User: The target is a DUF1573 domain-containing protein from Flavobacteriaceae, and the binder is a nanobody.

Target: MKTYISIIIFMLAGLGTITAQNAAKFEFKAEVIDYGDIQKGSDGTQIFTFKNIGDSPLIIENVYSSCGCTVPTWTKSAVAPGKSGEIKVKYDTDIVGPIRRTITIYSNADESPKAIKIKGRVMEPIN

Starting design: QVQLQESGGGLVQAGGSLRLSCAASGNVSSIRIMGWYRQAPGKEREFVAAIFRSGTPAYADSVKGRFTISRDNAKNTVYLQMNSLKPEDTAVYYCASNNGPYWGQGTQVTVSS

A model of the two together, with the target as the first chain:
Amino acid sequence: MKTYISIIIFMLAGLGTITAQNAAKFEFKAEVIDYGDIQKGSDGTQIFTFKNIGDSPLIIENVYSSCGCTVPTWTKSAVAPGKSGEIKVKYDTDIVGPIRRTITIYSNADESPKAIKIKGRVMEPIN
Amino acid sequence: QVQLQESGGGLVQAGGSLRLSCAASGNVSSIRIMGWYRQAPGKEREFVAAIFRSGTPAYADSVKGRFTISRDNAKNTVYLQMNSLKPEDTAVYYCASNNGPYWGQGTQVTVSS
Repeated sequence: MKTYISIIIFMLAGLGTITAQNAAKFEFKAEVIDYGDIQKGSDGTQIFTFKNIGDSPLIIENVYSSCGCTVPTWTKSAVAPGKSGEIKVKYDTDIVGPIRRTITIYSNADESPKAIKIKGRVMEPIN
Repeated sequence: QVQLQESGGGLVQAGGSLRLSCAASGNVSSIRIMGWYRQAPGKEREFVAAIFRSGTPAYADSVKGRFTISRDNAKNTVYLQMNSLKPEDTAVYYCASNNGPYWGQGTQVTVSS
């Protein structure tokens, strides 16, 4: 009796509470990070911070960069609605010259794939 | 346009195991990720685990190392292997897809001490 009542109430509540649920949604603090002019061999790490402004947990499937010179790492756990996560990129600053790279994010968000970018310039050493 | 059917819930003693299944039908080509959520009485629904079509899994911290999600793409079915169950795991477990507004009907998991 009690178990059946609980199951029926739950099934009806489940059916009666079936609601449209918005997708997970990125809100990046910045979608482009500019290194500016940096020295060869300096720390190439930049952090893209995002908030999940959707109604579903935000889960990053994979992150790709436009070349092997840029190595992304990212929040692997689900990012709950209203919470924040990170995508860290490490540029190989032994490569002198302009920085212009696209980082592509595959996720369960409303916009997938999503692009974020780094730019700047690695300068020659000053003697 | 996607139908989700859960199975495999039940009563188990603490330390025991259960395996949940969720079969998807309908417009299954639109599903990018399938997952499990749970809701205990009086609590908000919380994320448990999800798996992308690629096979990449994601877990809530509270279940990592104890639960394993897997996917059979040919059968459009995901499985949640739940090991080392605790009374705190007692909840209704829902299957969901992130491409639709629908939840499955839920399956009760009860872990007795």

How does the binder sit?

Reply: All structures and outcomes here are computed predictions rather than measurements. Numbering is sequential along each chain, not an antibody scheme.

The binder's CDR2 is central: F52 lies against target I59, I60, E61, S107 and N108, S54 hydrogen-bonds to target E61, and A58 meets target I59. In CDR1, I33 rests on target N108, and R32 hydrogen-bonds to the target backbone at S107 and A109. Framework Y37 and F47 contact target P57, with F47 also reaching target I59 and A78. In CDR3, P101 meets target A20.

User: What does T56→V do?

Reply: It ranks higher and becomes the incumbent. The CDR2 threonine only grazes target E61, whereas valine settles against it as the pose shifts. Replacing a hydroxyl with a methyl may suit the nonpolar stem of that glutamate.

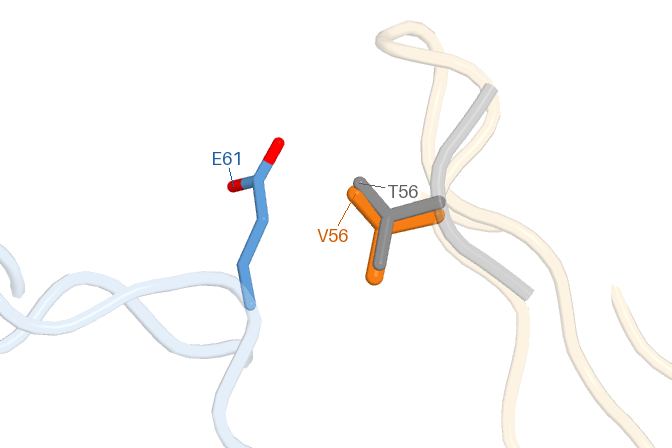
T56→V beside target E61, with the old side chain gray, the new one orange and target residues blue. Only one of the repeated predictions is pictured each time, with dashes for its possible hydrogen bonds; some don't hold up in repeat predictions, and the text doesn't count them.

User: What about I33→L?

Reply: This candidate ranks about the same, so the incumbent stays. Both isomers rest against target N108, suggesting that either shape fits. The pose shifts and binder N99 gains contact with target S56, without a clear benefit.

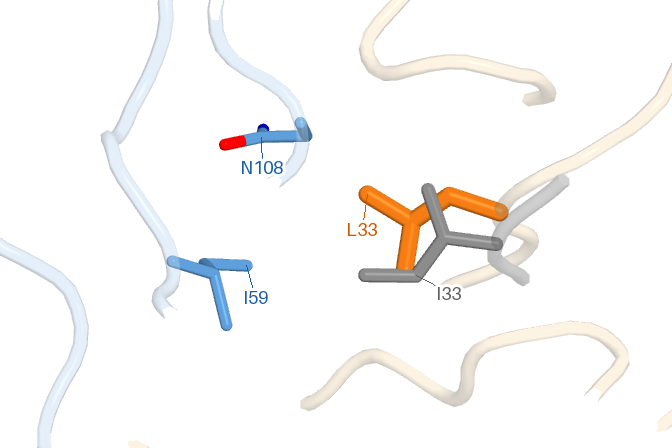
I33→L with target I59 and N108.

User: And G100→Q, in CDR3?

Reply: The mutation is expected to make little difference and is not kept. Although the pose moves, neither glycine nor glutamine holds a steady contact with the target.

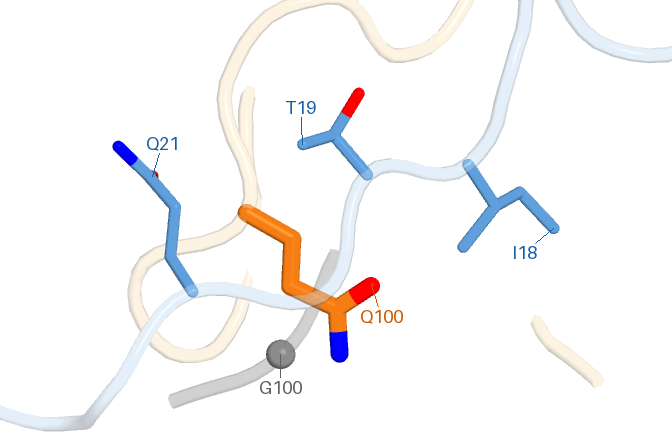
G100→Q near target I18, T19 and Q21, with the old binder laid onto the new pose.

User: How does A58→F fare?

Reply: It ranks far lower. Alanine fits against target I59, but with phenylalanine the binder cannot be placed reliably. There is probably too little room for a ring.

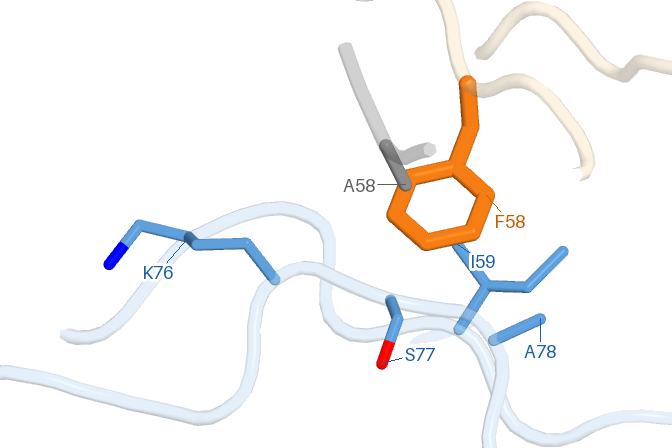
A58→F with target I59, K76, S77 and A78.

User: What happens with I33→L/P57→A/Y59→E?

Reply: Together they are expected to help, and all three enter the incumbent. The pose shifts, with L33 keeping the contact with target N108. In the binder's CDR2, position 57 has no steady contact before or after, and Y59→E gives up a light touch on target S77 and A78. These contacts don't explain the gain. I33→L alone is neutral, and no single mutation can take the credit.

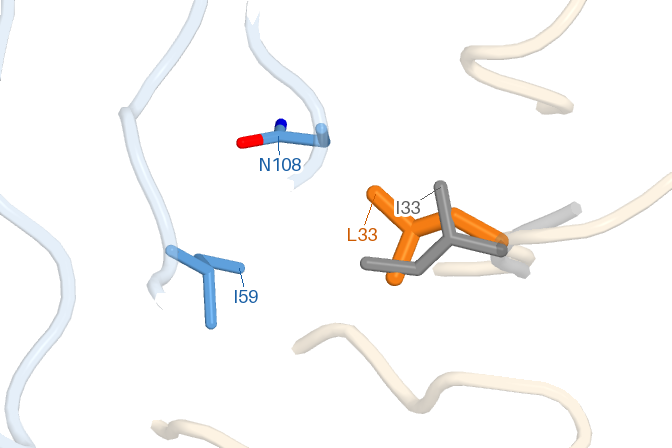
The I33→L part of the combination, with target I59 and N108.

User: What about V56→K?

Reply: This is expected to be a much weaker binder. Lysine still lies against target E61, as valine does, so lost contact isn't the explanation. Opposite charges don't guarantee a gain, and a compact side chain may fit better here than a long, flexible one.

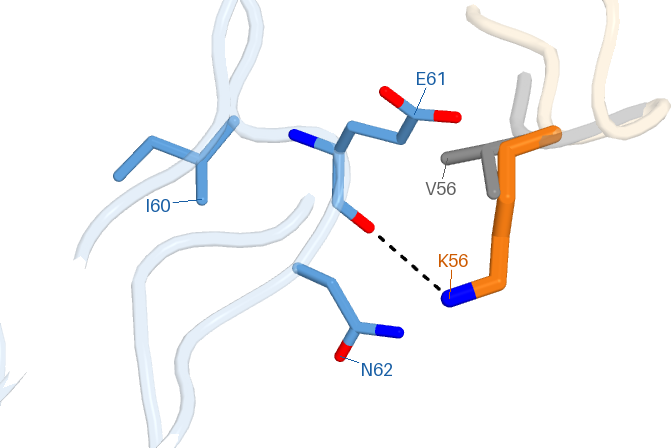
V56→K with target I60, E61 and N62.

User: And P101→F?

Reply: It ranks about level with the incumbent, which stays. Proline by now only brushes target A20, and phenylalanine finds no steady partner. Binder N99 gains hydrogen bonds to target N108, including its backbone, yet the ranking doesn't follow.

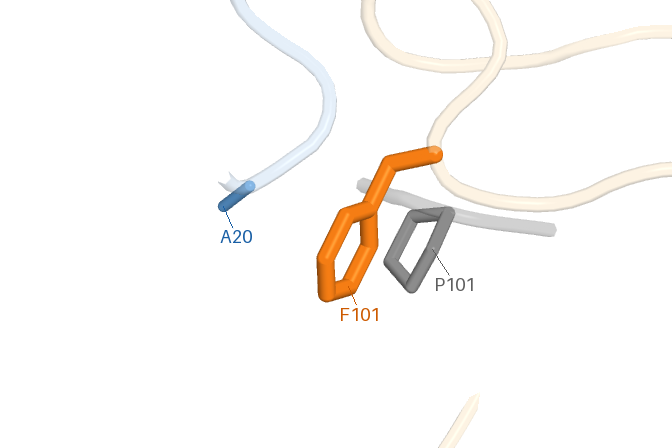
P101→F with target A20.

User: How does L33→V/F52→A/G100→T compare?

Reply: It ranks far lower, with no dependable pose. In the incumbent, L33 meets target N108, F52 covers target I59, E61, S107 and N108, and G100 has no steady contact. Losing the ring is a plausible cause, but the combination doesn't isolate it.

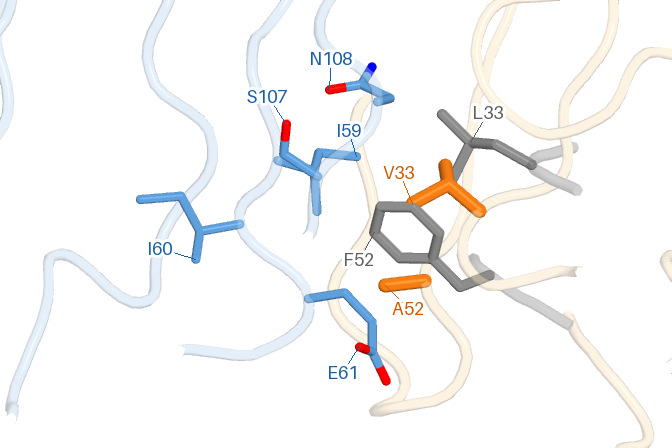
F52→A and L33→V with target I59, I60, E61, S107 and N108.

User: What about R32→K/A50→L/F52→Y?

Reply: These are expected to hurt badly, and the binder's placement becomes uncertain. Beforehand, R32 only skims target E61, S107 and S112, A50 grazes target I59, and F52 fills the center. A larger residue at 50 or a hydroxyl on the ring could crowd the interface, though the three effects can't be separated.

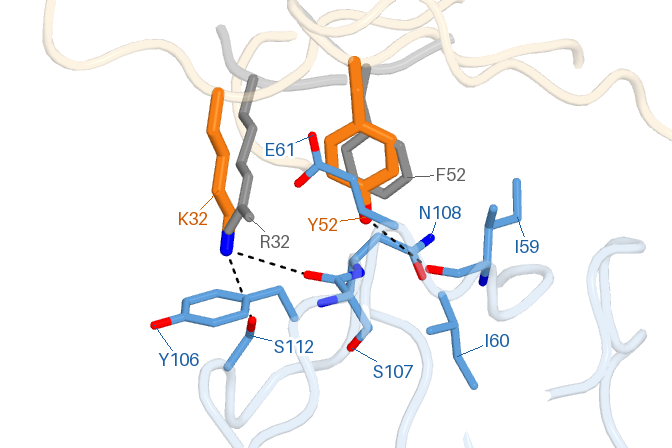
F52→Y and R32→K with target residues including I59, E61, S107, N108 and S112.

User: What does P101→E do?

Reply: This candidate ranks higher and takes over as the incumbent. Proline's faint contact with target A20 goes, and glutamate makes no steady one. Elsewhere, binder N99 gains a hydrogen bond to target N108, while binder F47 loses contact with target I59. The new bond may contribute, but P101→F also brings it without ranking higher, so the contacts don't fully explain the result.

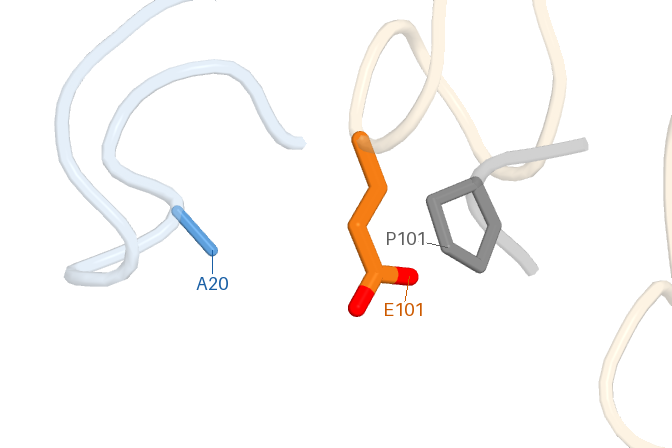
P101→E with target A20.

User: And A50→P?

Reply: It ranks far lower. Alanine touches target I59 only lightly, yet proline leaves no reliable pose. Proline restricts the backbone and lacks an amide hydrogen, so it may disturb the strand leading into CDR2.

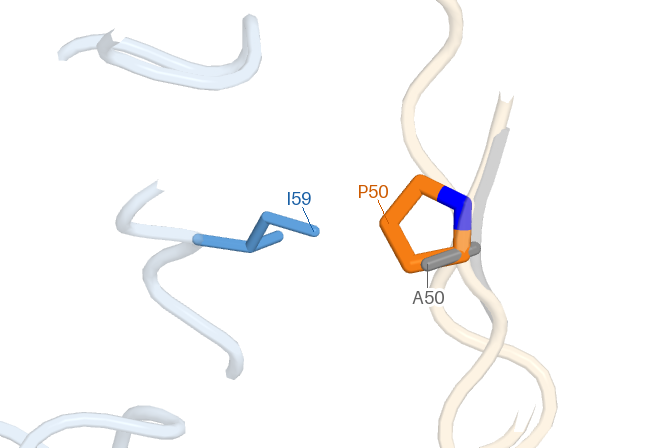
A50→P near target I59, with the variant laid onto the earlier design's pose.

User: How about A58→P?

Reply: The result is expected to be a much weaker binder. Alanine sits against target I59 and A78 in the incumbent, and no convincing placement emerges with proline. Taken with A58→F, this suggests the site needs both a small side chain and an undistorted backbone.

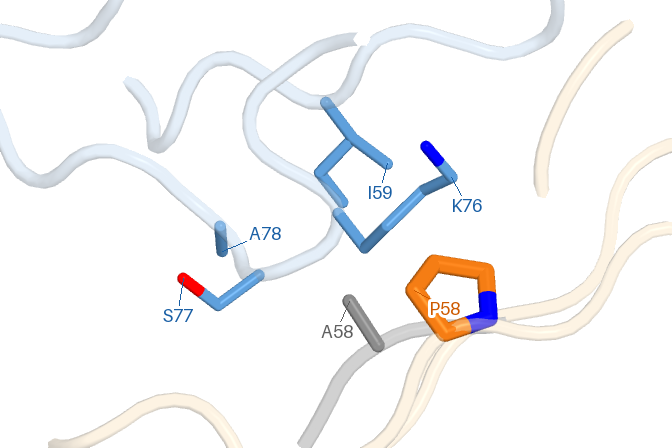
A58→P with target I59, K76, S77 and A78.

User: What comes of S54→D?

Reply: It is expected to hurt greatly. Serine hydrogen-bonds to target E61, while the aspartate candidate has no trustworthy pose. The likely reason is that a hydrogen-bond donor gives way to a negative charge facing another negative charge.

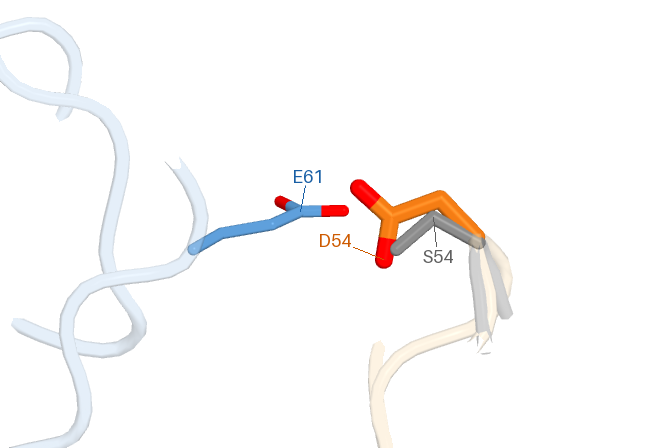
S54→D near target E61, with the variant laid onto the earlier design's pose.

User: What about F52→T?

Reply: It ranks far lower. Threonine keeps contact with target I59 and E61 but lacks the ring's reach to target S107 and N108. The pose shifts, with binder V56 picking up target I59 and binder F47 losing target A78. Threonine seems too small to span this patch.

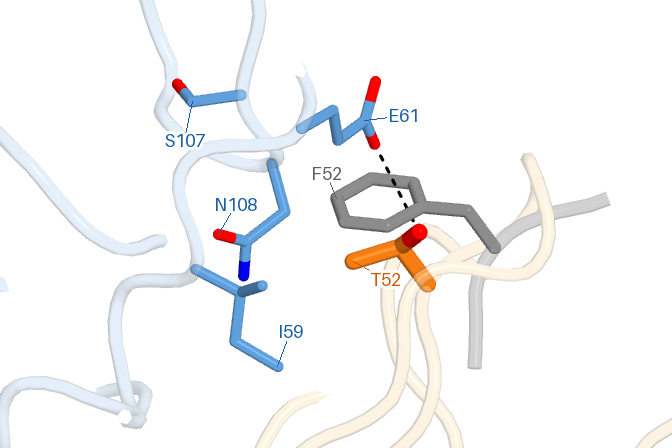
F52→T with target I59, E61, S107 and N108.

User: And F52→L?

Reply: This too is expected to be a much weaker binder. Phenylalanine's spread across target I59, E61, S107 and N108 gives way to an uncertain pose. Hydrophobicity alone appears insufficient, and the broad, flat ring probably matters.

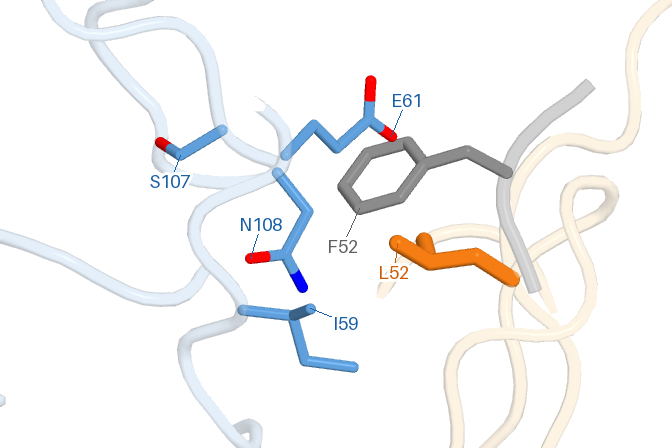
F52→L with target I59, E61, S107 and N108.

User: How does L33→N fare?

Reply: It ranks far lower. Leucine leans on target N108, whereas asparagine leaves the binder without a reliable placement. Since isoleucine and leucine are interchangeable and asparagine is of similar length, the loss of nonpolar surface is a likely cause.

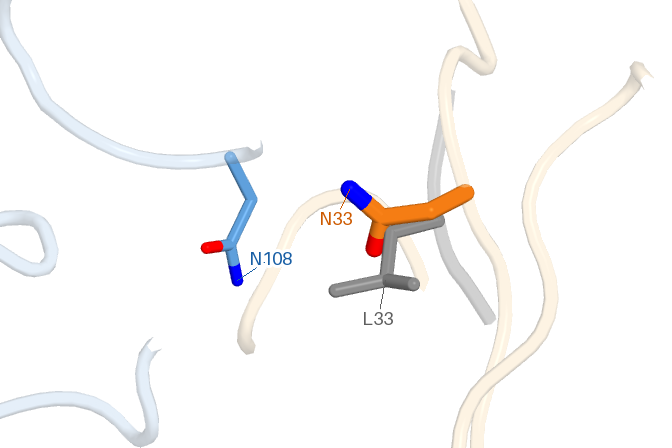
L33→N with target N108.

User: Which design is best overall?

Reply: The incumbent carrying I33→L/T56→V/P57→A/Y59→E/P101→E ranks far higher than the start, and its interface is predicted with confidence.

Final design: QVQLQESGGGLVQAGGSLRLSCAASGNVSSIRLMGWYRQAPGKEREFVAAIFRSGVAAEADSVKGRFTISRDNAKNTVYLQMNSLKPEDTAVYYCASNNGEYWGQGTQVTVSS

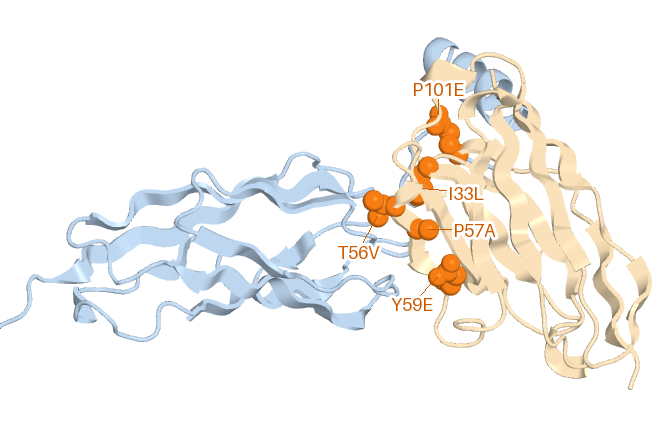
The final complex, with the target pale blue, the binder pale orange and side chains that differ from the start as orange spheres.

User: What does this target want from a binder?

Reply: The predictions favor phenylalanine at binder position 52, spanning target I59, E61, S107 and N108. Around it, they favor a small hydrogen-bond donor, S54, and a compact nonpolar residue, V56, both against target E61. Leucine or isoleucine at 33 suits target N108, and alanine at 58 suits target I59 and A78. Binder F47 covers target P57 and A78, and binder N99 hydrogen-bonds with target S56 and N108, though neither position is varied. Glutamate is favored at binder 101 despite having no steady contact, while binder A57 and E59 are supported only in combination.

On the binder, the predictions argue against replacing the ring at 52 with a smaller side chain, and against aspartate at 54, lysine at 56, asparagine at 33, a bulky ring at 58, or proline at 50 or 58.